Redesigning a minibinder against a Shewanella protein disulfide oxidoreductase

The target is a protein disulfide oxidoreductase from Shewanella, possibly just one domain of it.

Target sequence: MVFSAGLDMWRGRDIPEDTLPGISGITLSGESVDIAALSSDQAVLVYFWGSWCPVCNLVSPAVDILATRYPVVTVAMNSGSDDKMVRYLKHKGYEFEVLNDSSNSIAKAWSVQLTPTIMVFKDGELKHYTTGFTSLPGMWWRMLFA

Starting binder: QIIIIQIIIKIAFIKEVIKMAEEMAEKFERRRRRRRREGDEEEEEEEEEEDRMAIILFFAESPEDFEAFSIAFLRRLR

Predicted structure:
């Protein structure tokens, strides 16, 4: 049995609210994104993952479906060059936006230690934080009520 | 009481979850057809097992998530 709400509060306590880093950059598709700006009118899901991550093979398909309905930006950690990631996304059939964080600078700024990690932002604020497996319905309700 | 409203909310949630699950299964099938055309039988078998696990875990939603959804939705009605 999974205790989602309790884990969210415990896992999120390591992220200081006063000095929240930004998440921004140019995705592999060439789109310029800034999570604070993007989340001003609607919830945005940010998904930290890597091509080396077995659990991410179970979560990424669900993220891909959510991206057809809601703003989703993903952060690929330690997954190689941009060219390698583009080929990987085509091979897996993933269409979500990817910030290729090959140096892990974004992940380190947010103290992301485990993948998969899901963050939901609204109005520039981190509303939900989960790490490990999160189901599609679990991610979806967090988006709806951020 | 608000039992009828809670039931309606749960039905709407479940209907959309099923729709998302159907879309996910369709994408899995398209990927498997591509593997067959490319002749990559070993990867097709590995992906089929992953797809099966993802579908099973899709329905492993905890009661706490359904309760949180209901509470959040009712608060927005106020």
């Amino acid at each position: 049995m999974v205790f989602s709400a309790g884990l969210d509060m415990w896992r999120g306590r390591d992220i200081p609210e006063d000095t929240l880093p930004g998440i921004s950059g140019i995705t592999l598709s060439g789109e310029s994104v800034d999570i604070a700006a993007l989340s001003s009118d609607q919830a945005v899901l940010v998904y930290f993952w890597g091509s080396w991550c077995p659990v991410c093979n179970l979560v990424s398909p669900a993220v891909d479906i959510l991206a057809t309905r809601y703003p989703v930006v993903t952060v690929a950690m330690n997954s190689g060059s941009d060219d390698k990631m583009v080929r990987y996304l085509k091979h897996k059939g993933y269409e979500f936006e990817v910030l290729n964080d090959s140096s892990n600078s974004i992940a380190k700024a947010w103290s992301v230690q485990l993948t998969p990690t899901i963050m939901v932002f609204k109005d520039g604020e981190l509303k939900h934080y989960t790490t490990g497996f999160t189901s599609l319905p679990g991610m979806w309700w967090r988006m709806l009520f951020a | 009481q608000i039992i009828i409203i809670q039931i309606i909310i749960k039905i709407a949630f479940i209907k959309e979850v099923i729709k998302m699950a159907e879309e996910m299964a369709e994408k899995f099938e398209r990927r498997r057809r591509r593997r067959r055309r490319e002749g990559d039988e070993e990867e097709e078998e590995e992906e089929e097992e992953e797809d099966r696990m993802a579908i099973i875990l899709f329905f492993a939603e905890s009661p706490e998530d359904f309760e949180a959804f209901s509470i959040a939705f009712l608060r927005r009605l106020r």

The structures and outcomes here are computed rather than measured, and real binding may differ.

The first round puts asparagine in place of the binder's Arg31 and methionine in place of Phe73. Arg31 hydrogen-bonds to the backbone of the target's Lys92, close to that lysine's positive charge, while Phe73 rests on the target's Phe145. Predicted binding after these changes is stronger, and both carry forward. Asn31 keeps the hydrogen bond, Met73 still meets Phe145, and the binder's Asp40 and Glu47 gain hydrogen bonds to the target's His91 as Arg35 and Glu43 lose theirs to its side chain. Relieving charge repulsion may help, though neither change is tested alone.

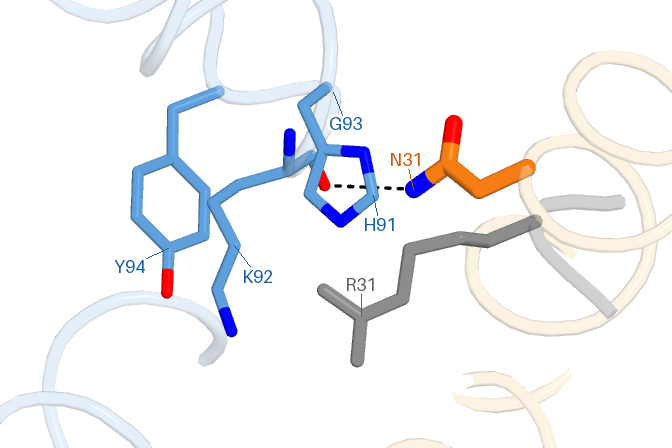
Asparagine (orange) in place of Arg31 (gray), with the target's His91, Lys92, Gly93 and Tyr94 in blue. In every panel, a dashed line is a polar contact in that particular model; the discussion ignores those that don't recur across predictions.

Next come isoleucine in place of Met24, tyrosine in place of Phe66 and glycine in place of Ala68. The old residues touch the target at Pro61, Ala62 and Ile65, at Pro137, and at Trp141, respectively. The predicted verdict is a loss. Ile24 no longer reaches Ala62, Tyr66 has no lasting contact, and Gly68 only grazes Trp141. Thinner hydrophobic packing is a plausible cause, but the blame cannot be assigned to one change.

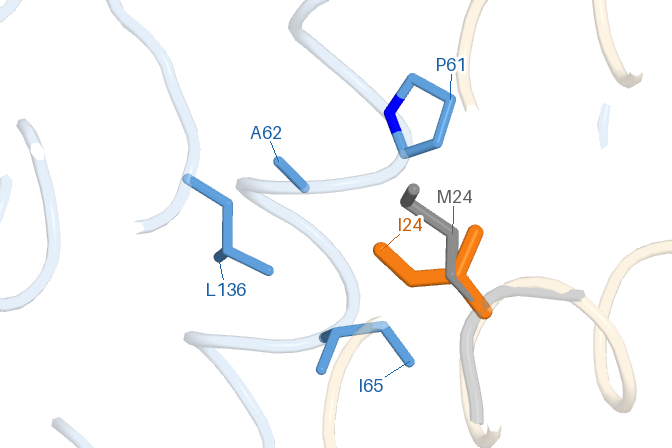
Isoleucine in place of Met24, near the target's Pro61, Ala62, Ile65 and Leu136.

Round three tries threonine in place of Arg35 and tyrosine in place of Asp40, both of which lie against the target's His91 and hydrogen-bond to that residue. This pair is flagged as probably far looser than the best design so far. The prediction yields no reliable bound structure, so there are no new contacts to read. Disturbing both partners of His91 at once may be too much.

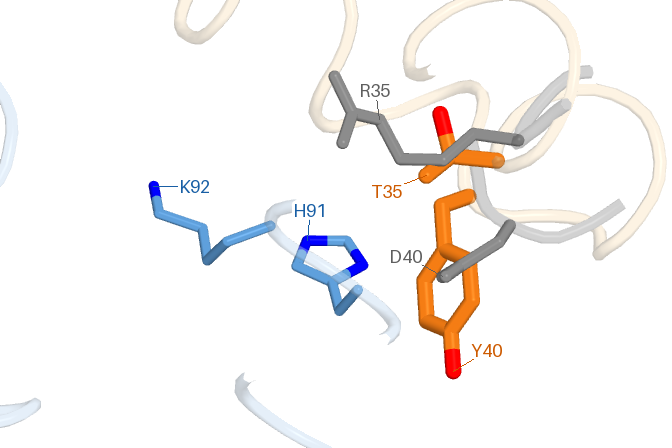
Threonine in place of Arg35 and tyrosine in place of Asp40, with the target's His91 and Lys92.

Round four puts alanine in place of Glu47, which also touches and hydrogen-bonds to the target's His91. Under this change, the interface is expected to weaken. Ala47 makes no consistent contact, and the binder's Arg35 lets go of His91 too. The polar residues around this histidine seem to support one another.

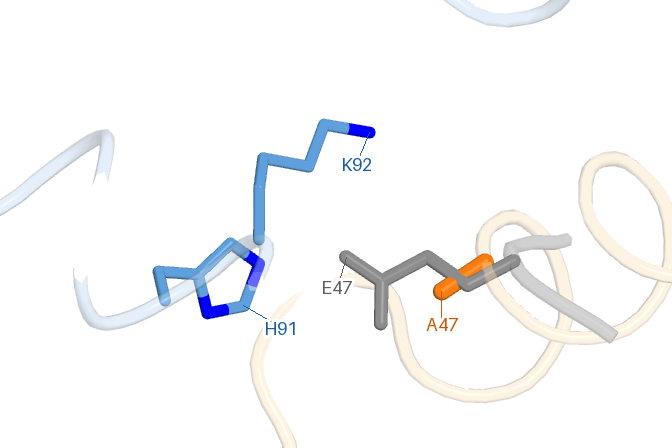
Alanine in place of Glu47, beside the target's His91 and Lys92.

Round five combines glutamine in place of Arg34, aspartate in place of Arg35 and leucine in place of Phe69. Arg34 hydrogen-bonds to the target's backbone at Lys90 and His91, Arg35 does so at His91, and Phe69 sits against the target's Trp141, Leu144 and Phe145. Following these changes, the binder is predicted to bind far more weakly. No dependable complex emerges. Polar and aromatic contacts are altered together, so either could be responsible.

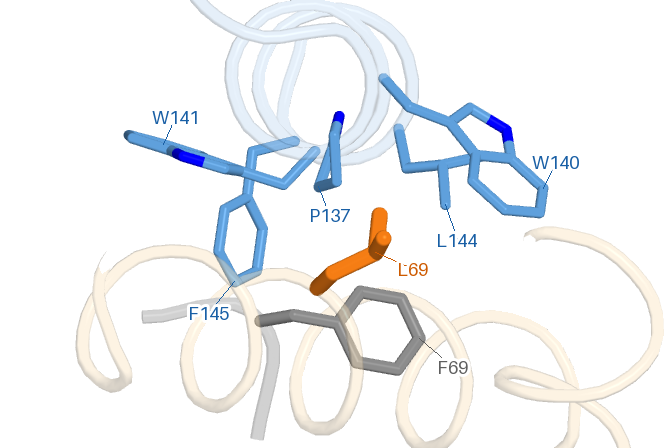
Leucine in place of Phe69, among the target's Pro137, Trp140, Trp141, Leu144 and Phe145.

Round six puts glutamate in place of the binder's Phe58, which leans on the target's Leu136 and Pro137. Binding after this change is predicted to be stronger, and Glu58 stays. It lies against Ser135 and Leu136 and hydrogen-bonds to the Leu136 backbone. Exposed backbone NH groups near the start of a helix make good partners for a carboxylate, which may explain why glutamate suits this otherwise greasy spot.

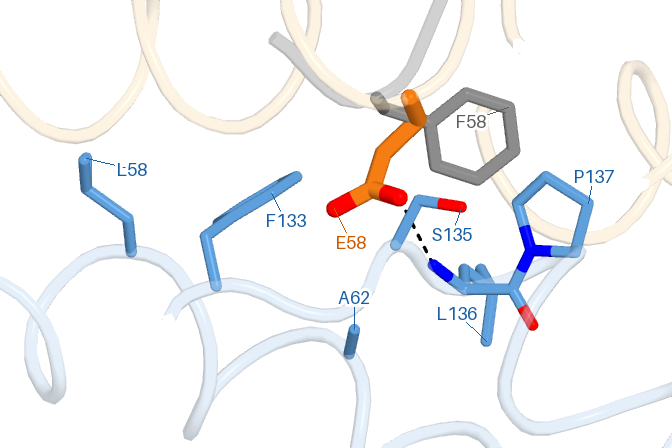
Glutamate in place of Phe58, near the target's Phe133, Ser135, Leu136 and Pro137.

Round seven tries tyrosine in place of Lys27, which forms salt bridges with the target's Asp64 and Glu95 and a hydrogen bond to its Gly93 backbone. The computed verdict is a loss. Tyr27 covers the target's Pro61, Asp64 and Ile65 and hydrogen-bonds to Asp64, while the binder's Glu16 loses its salt bridge to the target's Arg69. In this setting, the ring's packing apparently fails to repay the lost charge pairs.

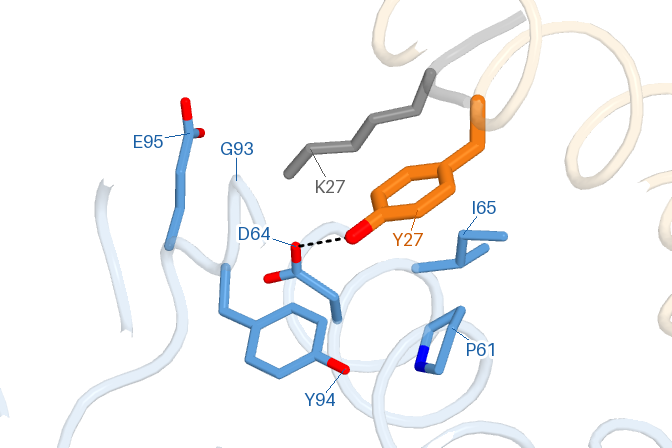
Tyrosine in place of Lys27, with the target's Pro61, Asp64, Ile65 and Glu95.

Round eight brings proline in place of Arg34, tryptophan in place of Arg35 and glutamine in place of Glu38. The arginines hold the target's backbone around Lys90 and His91, while Glu38 just brushes Lys90. This set is flagged as probably much looser than the best design so far. The model cannot place the binder with confidence. Proline cannot donate the hydrogen bonds of Arg34 and tends to break helices, though the other changes may contribute.

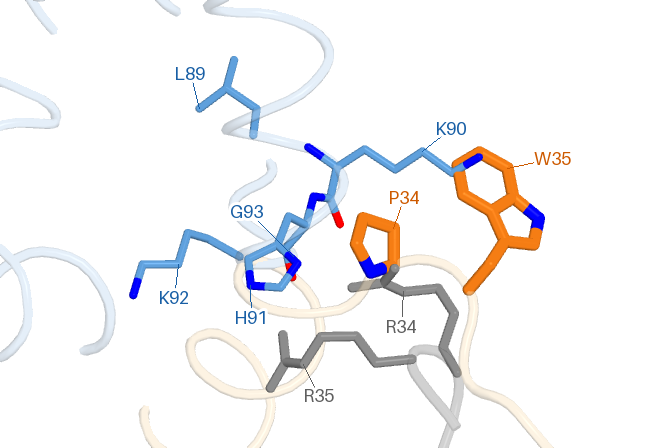
Tryptophan in place of Arg35 and proline in place of Arg34, laid onto the earlier design's pose near the target's Lys90, His91 and Lys92.

Round nine pairs histidine in place of Arg34 with glutamine in place of Glu38, again changing the residues that face the target's Lys90 and His91. Under these changes, the modelled interface becomes far weaker. Neither new side chain keeps a stable contact, and the binder's Asp40 loses its hydrogen bond to His91. Histidine may be too short to reach the backbone as arginine does.

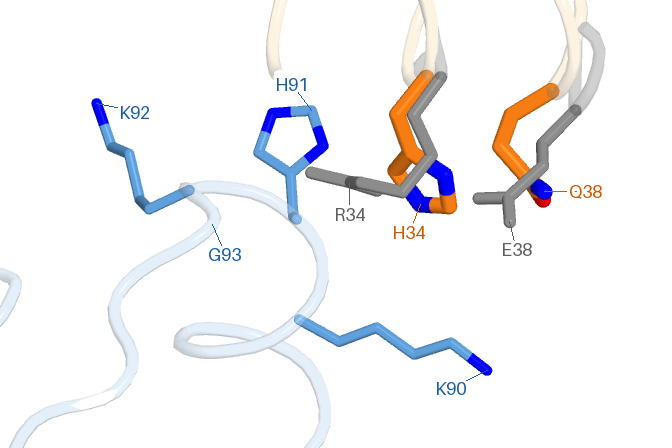
Histidine in place of Arg34 and glutamine in place of Glu38, by the target's Lys90, His91 and Lys92.

Round ten puts lysine in place of Arg34, the hydrogen-bond partner of the target's Lys90 and His91 backbone. Following this change, the binder is expected to bind much more weakly. Lys34 hardly reaches Lys90, and the binder's Asp40 and Glu47 stop packing against His91. Positive charge alone is evidently not enough. Arginine's broad guanidinium group can bridge neighboring carbonyls, probably capping the end of this target helix.

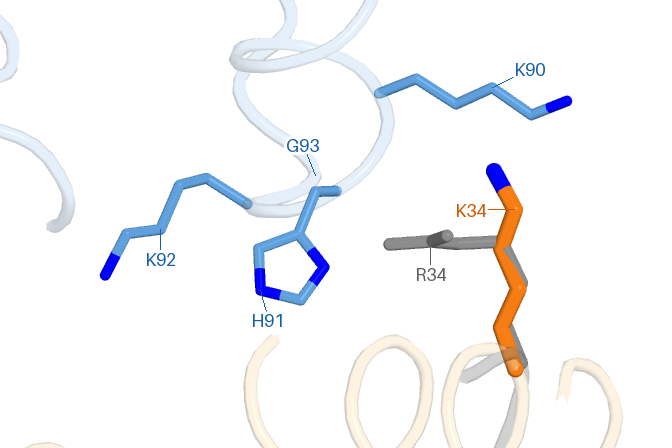
Lysine in place of Arg34, near the target's Lys90, His91, Lys92 and Gly93.

Round eleven tries leucine in place of Asp40, a binder loop residue that touches and hydrogen-bonds to the target's His91. Predicted binding after this change is weaker. Leu40 only skims the histidine, and the binder's Glu47 loses hold of it as well. A nonpolar side chain cannot accept the hydrogen bond, which likely unsettles the cluster.

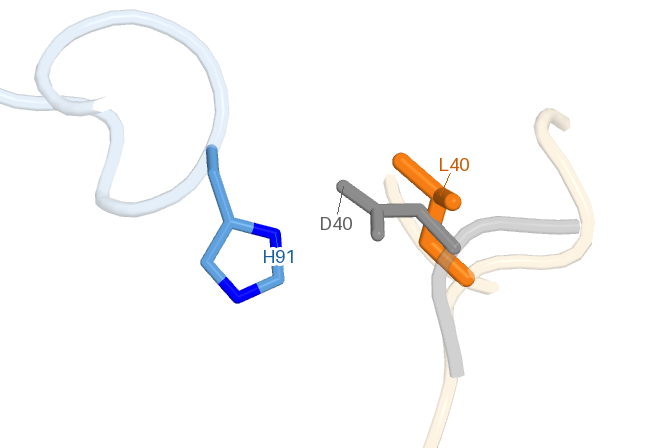
Leucine in place of Asp40, next to the target's His91.

Round twelve puts glutamine in place of Arg35, which lies against the target's His91 and bonds to its backbone. The predicted verdict is neutral, and Arg35 remains. Gln35 preserves the backbone hydrogen bond, suggesting that a suitable donor matters more here than a charge.

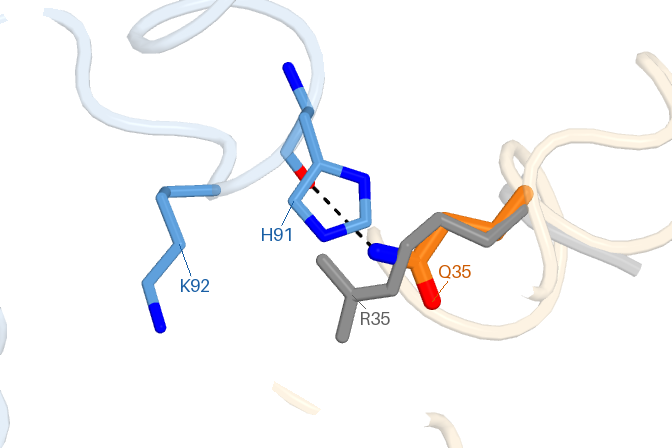
Glutamine in place of Arg35, beside the target's His91 and Lys92.

Round thirteen combines alanine in place of Glu16, alanine in place of Val17 and tyrosine in place of Lys27. On the target, Glu16 pairs with Arg69 and touches Trp140, Val17 meets Pro137, and Lys27 pairs with Asp64 and Glu95. The trio is flagged as probably looser than the best design so far. The alanines still touch Trp140 and Pro137, and Tyr27 sits as it did in round seven. The salt bridges are gone, and the smaller side chains may offer too little in return.

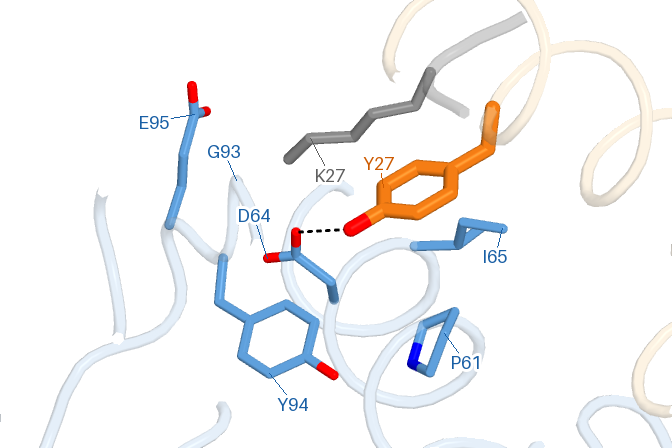
Tyrosine in place of Lys27, shown with the target's Pro61, Asp64, Ile65 and Glu95.

Round fourteen tries tryptophan in place of Glu58, which nestles against the target's Ser135 and Leu136 and bonds to the Leu136 backbone. Under this change, the interface is predicted to become far weaker. No trustworthy binding arrangement appears. Tryptophan cannot accept that hydrogen bond, and it may be too bulky for a site that tolerated phenylalanine.

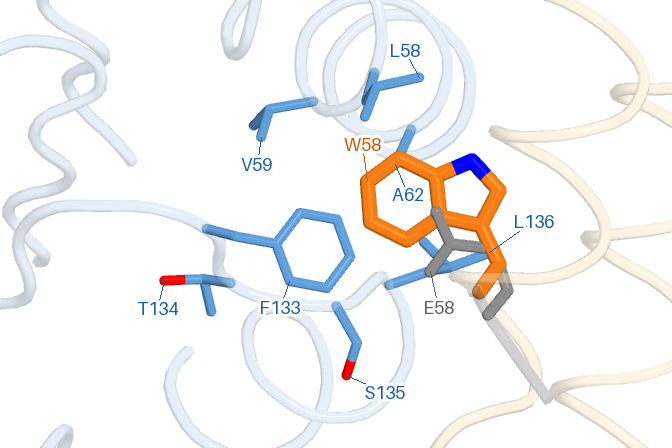
Tryptophan in place of Glu58, among the target's Leu58, Phe133, Ser135 and Leu136.

Round fifteen puts glycine in place of Ala68 and alanine in place of Arg76, which touch the target's Trp141 and Phe145, respectively. Following these changes, the binder is predicted to bind about as strongly as before, and neither is kept. Gly68 has only a faint contact with Trp141, while Ala76 still meets Phe145. Neither original side chain seems essential.

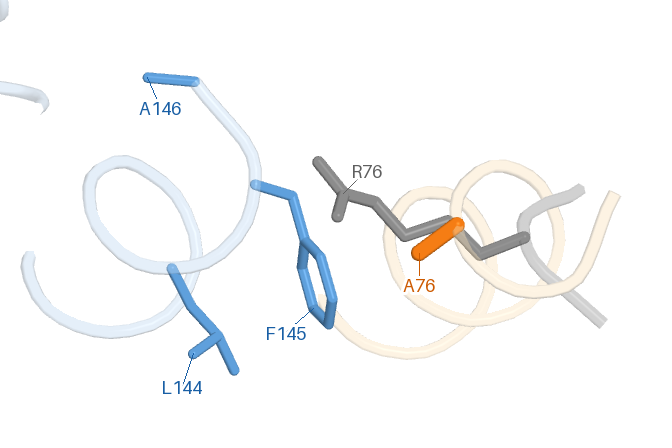
Alanine in place of Arg76, near the target's Leu144, Phe145 and Ala146.

Round sixteen tries histidine in place of Lys27, the partner of the target's Asp64, Glu95 and Gly93. Binding after this change is expected to be weaker. His27 rests against Asp64 and Ile65 with no salt bridge or hydrogen bond. A short, mostly neutral ring probably gives up lysine's interactions without replacing them.

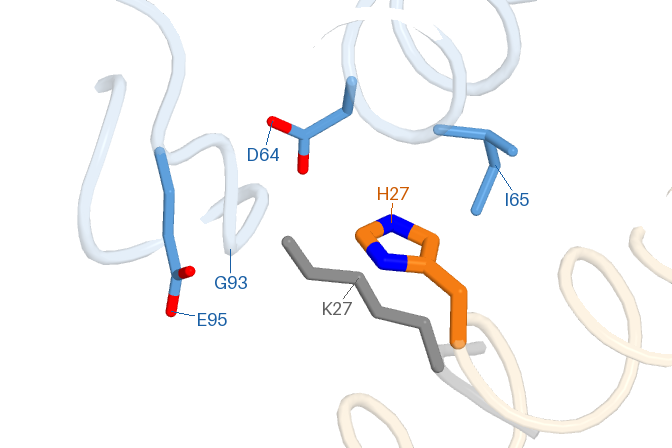
Histidine in place of Lys27, with the target's Asp64, Ile65, Gly93 and Glu95.

Round seventeen puts glycine in place of Asp40, which hydrogen-bonds to the target's His91. The modelled verdict is a loss. Gly40 makes no persistent contact, and the binder's Glu47 again releases His91. Since glycine and leucine have the same effect, the missing carboxylate is a likelier cause than size.

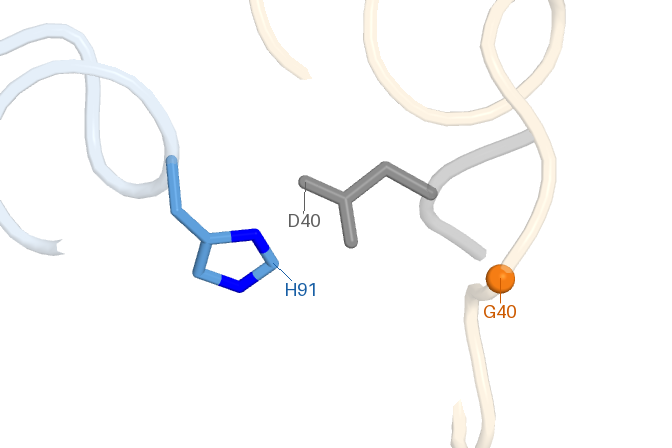
Glycine in place of Asp40, next to the target's His91.

Round eighteen combines alanine in place of Glu16, tyrosine in place of Lys27 and glycine in place of Ala68. The old residues meet the target at Arg69 and Trp140, at Asp64, Gly93 and Glu95, and at Trp141, respectively. This combination is flagged as probably tighter than the best design so far, and all three changes carry forward. Ala16 touches Trp140, Tyr27 covers Pro61 and Ile65 and bonds to Asp64, and Gly68 grazes Trp141. Elsewhere, the binder's Glu43 regains its hydrogen bond to the target's His91. The contacts do not clearly explain the gain. Unlike round thirteen, this design keeps Val17 and includes Gly68, so the benefit seems to depend on the combination.

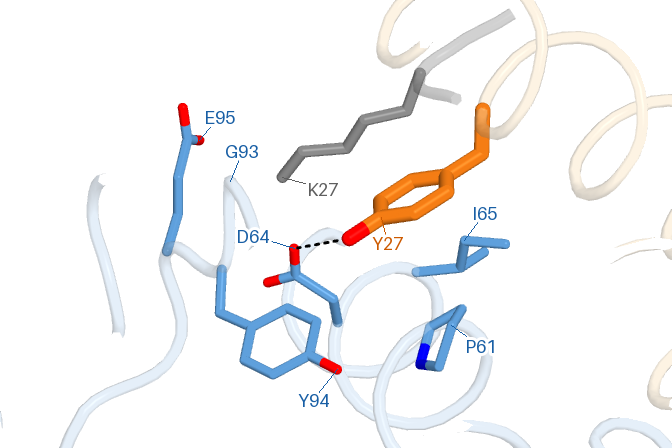
Tyrosine in place of Lys27, alongside the target's Pro61, Asp64, Ile65 and Glu95.

That design is the best overall, and it is predicted to bind far better than the start, with a confidently modelled interface. It carries Ala16, Tyr27, Asn31, Glu58, Gly68 and Met73.

Final binder: QIIIIQIIIKIAFIKAVIKMAEEMAEYFERNRRRRRREGDEEEEEEEEEEDRMAIILEFAESPEDFEGFSIAMLRRLR

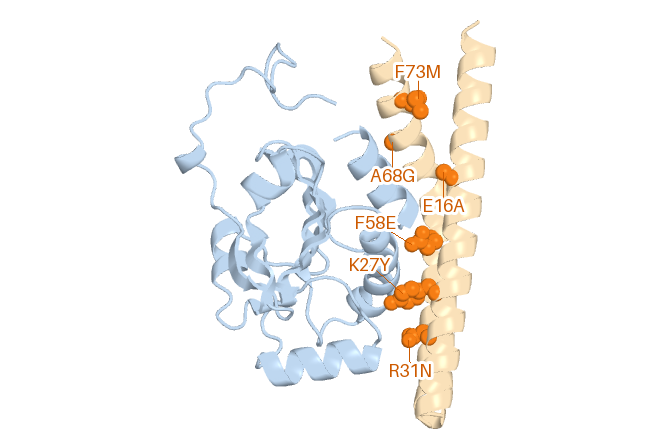
The final complex, with the target in pale blue, the binder in pale orange and the changed side chains as orange spheres.

The predictions favor a binder that combines backbone hydrogen bonds with broad hydrophobic cover. Around the target's Lys90, His91 and Lys92, they favor arginine at binder position 34, asparagine at 31, and arginine or glutamine at 35. Carboxylates at 40 and 47 are also preferred, although Glu43 is the acid holding His91 in the final model. At binder position 58, glutamate reaching the target's Leu136 backbone does better than either aromatic tried.

The hydrophobic cover comes from the binder's Val17, Met20, Met24 and Phe28 along the target's Pro61, Ile65, Leu136, Pro137 and Trp140, and from its Phe69, Ala72 and Met73 over Trp141 and Phe145, though none of these is tested alone. Position 27, facing the target's Asp64, favors lysine, with tyrosine winning only alongside Ala16 and Gly68. The predictions argue against replacing Arg34, even with lysine, stripping the acids near the target's His91, or putting histidine at 27 or tryptophan at 58.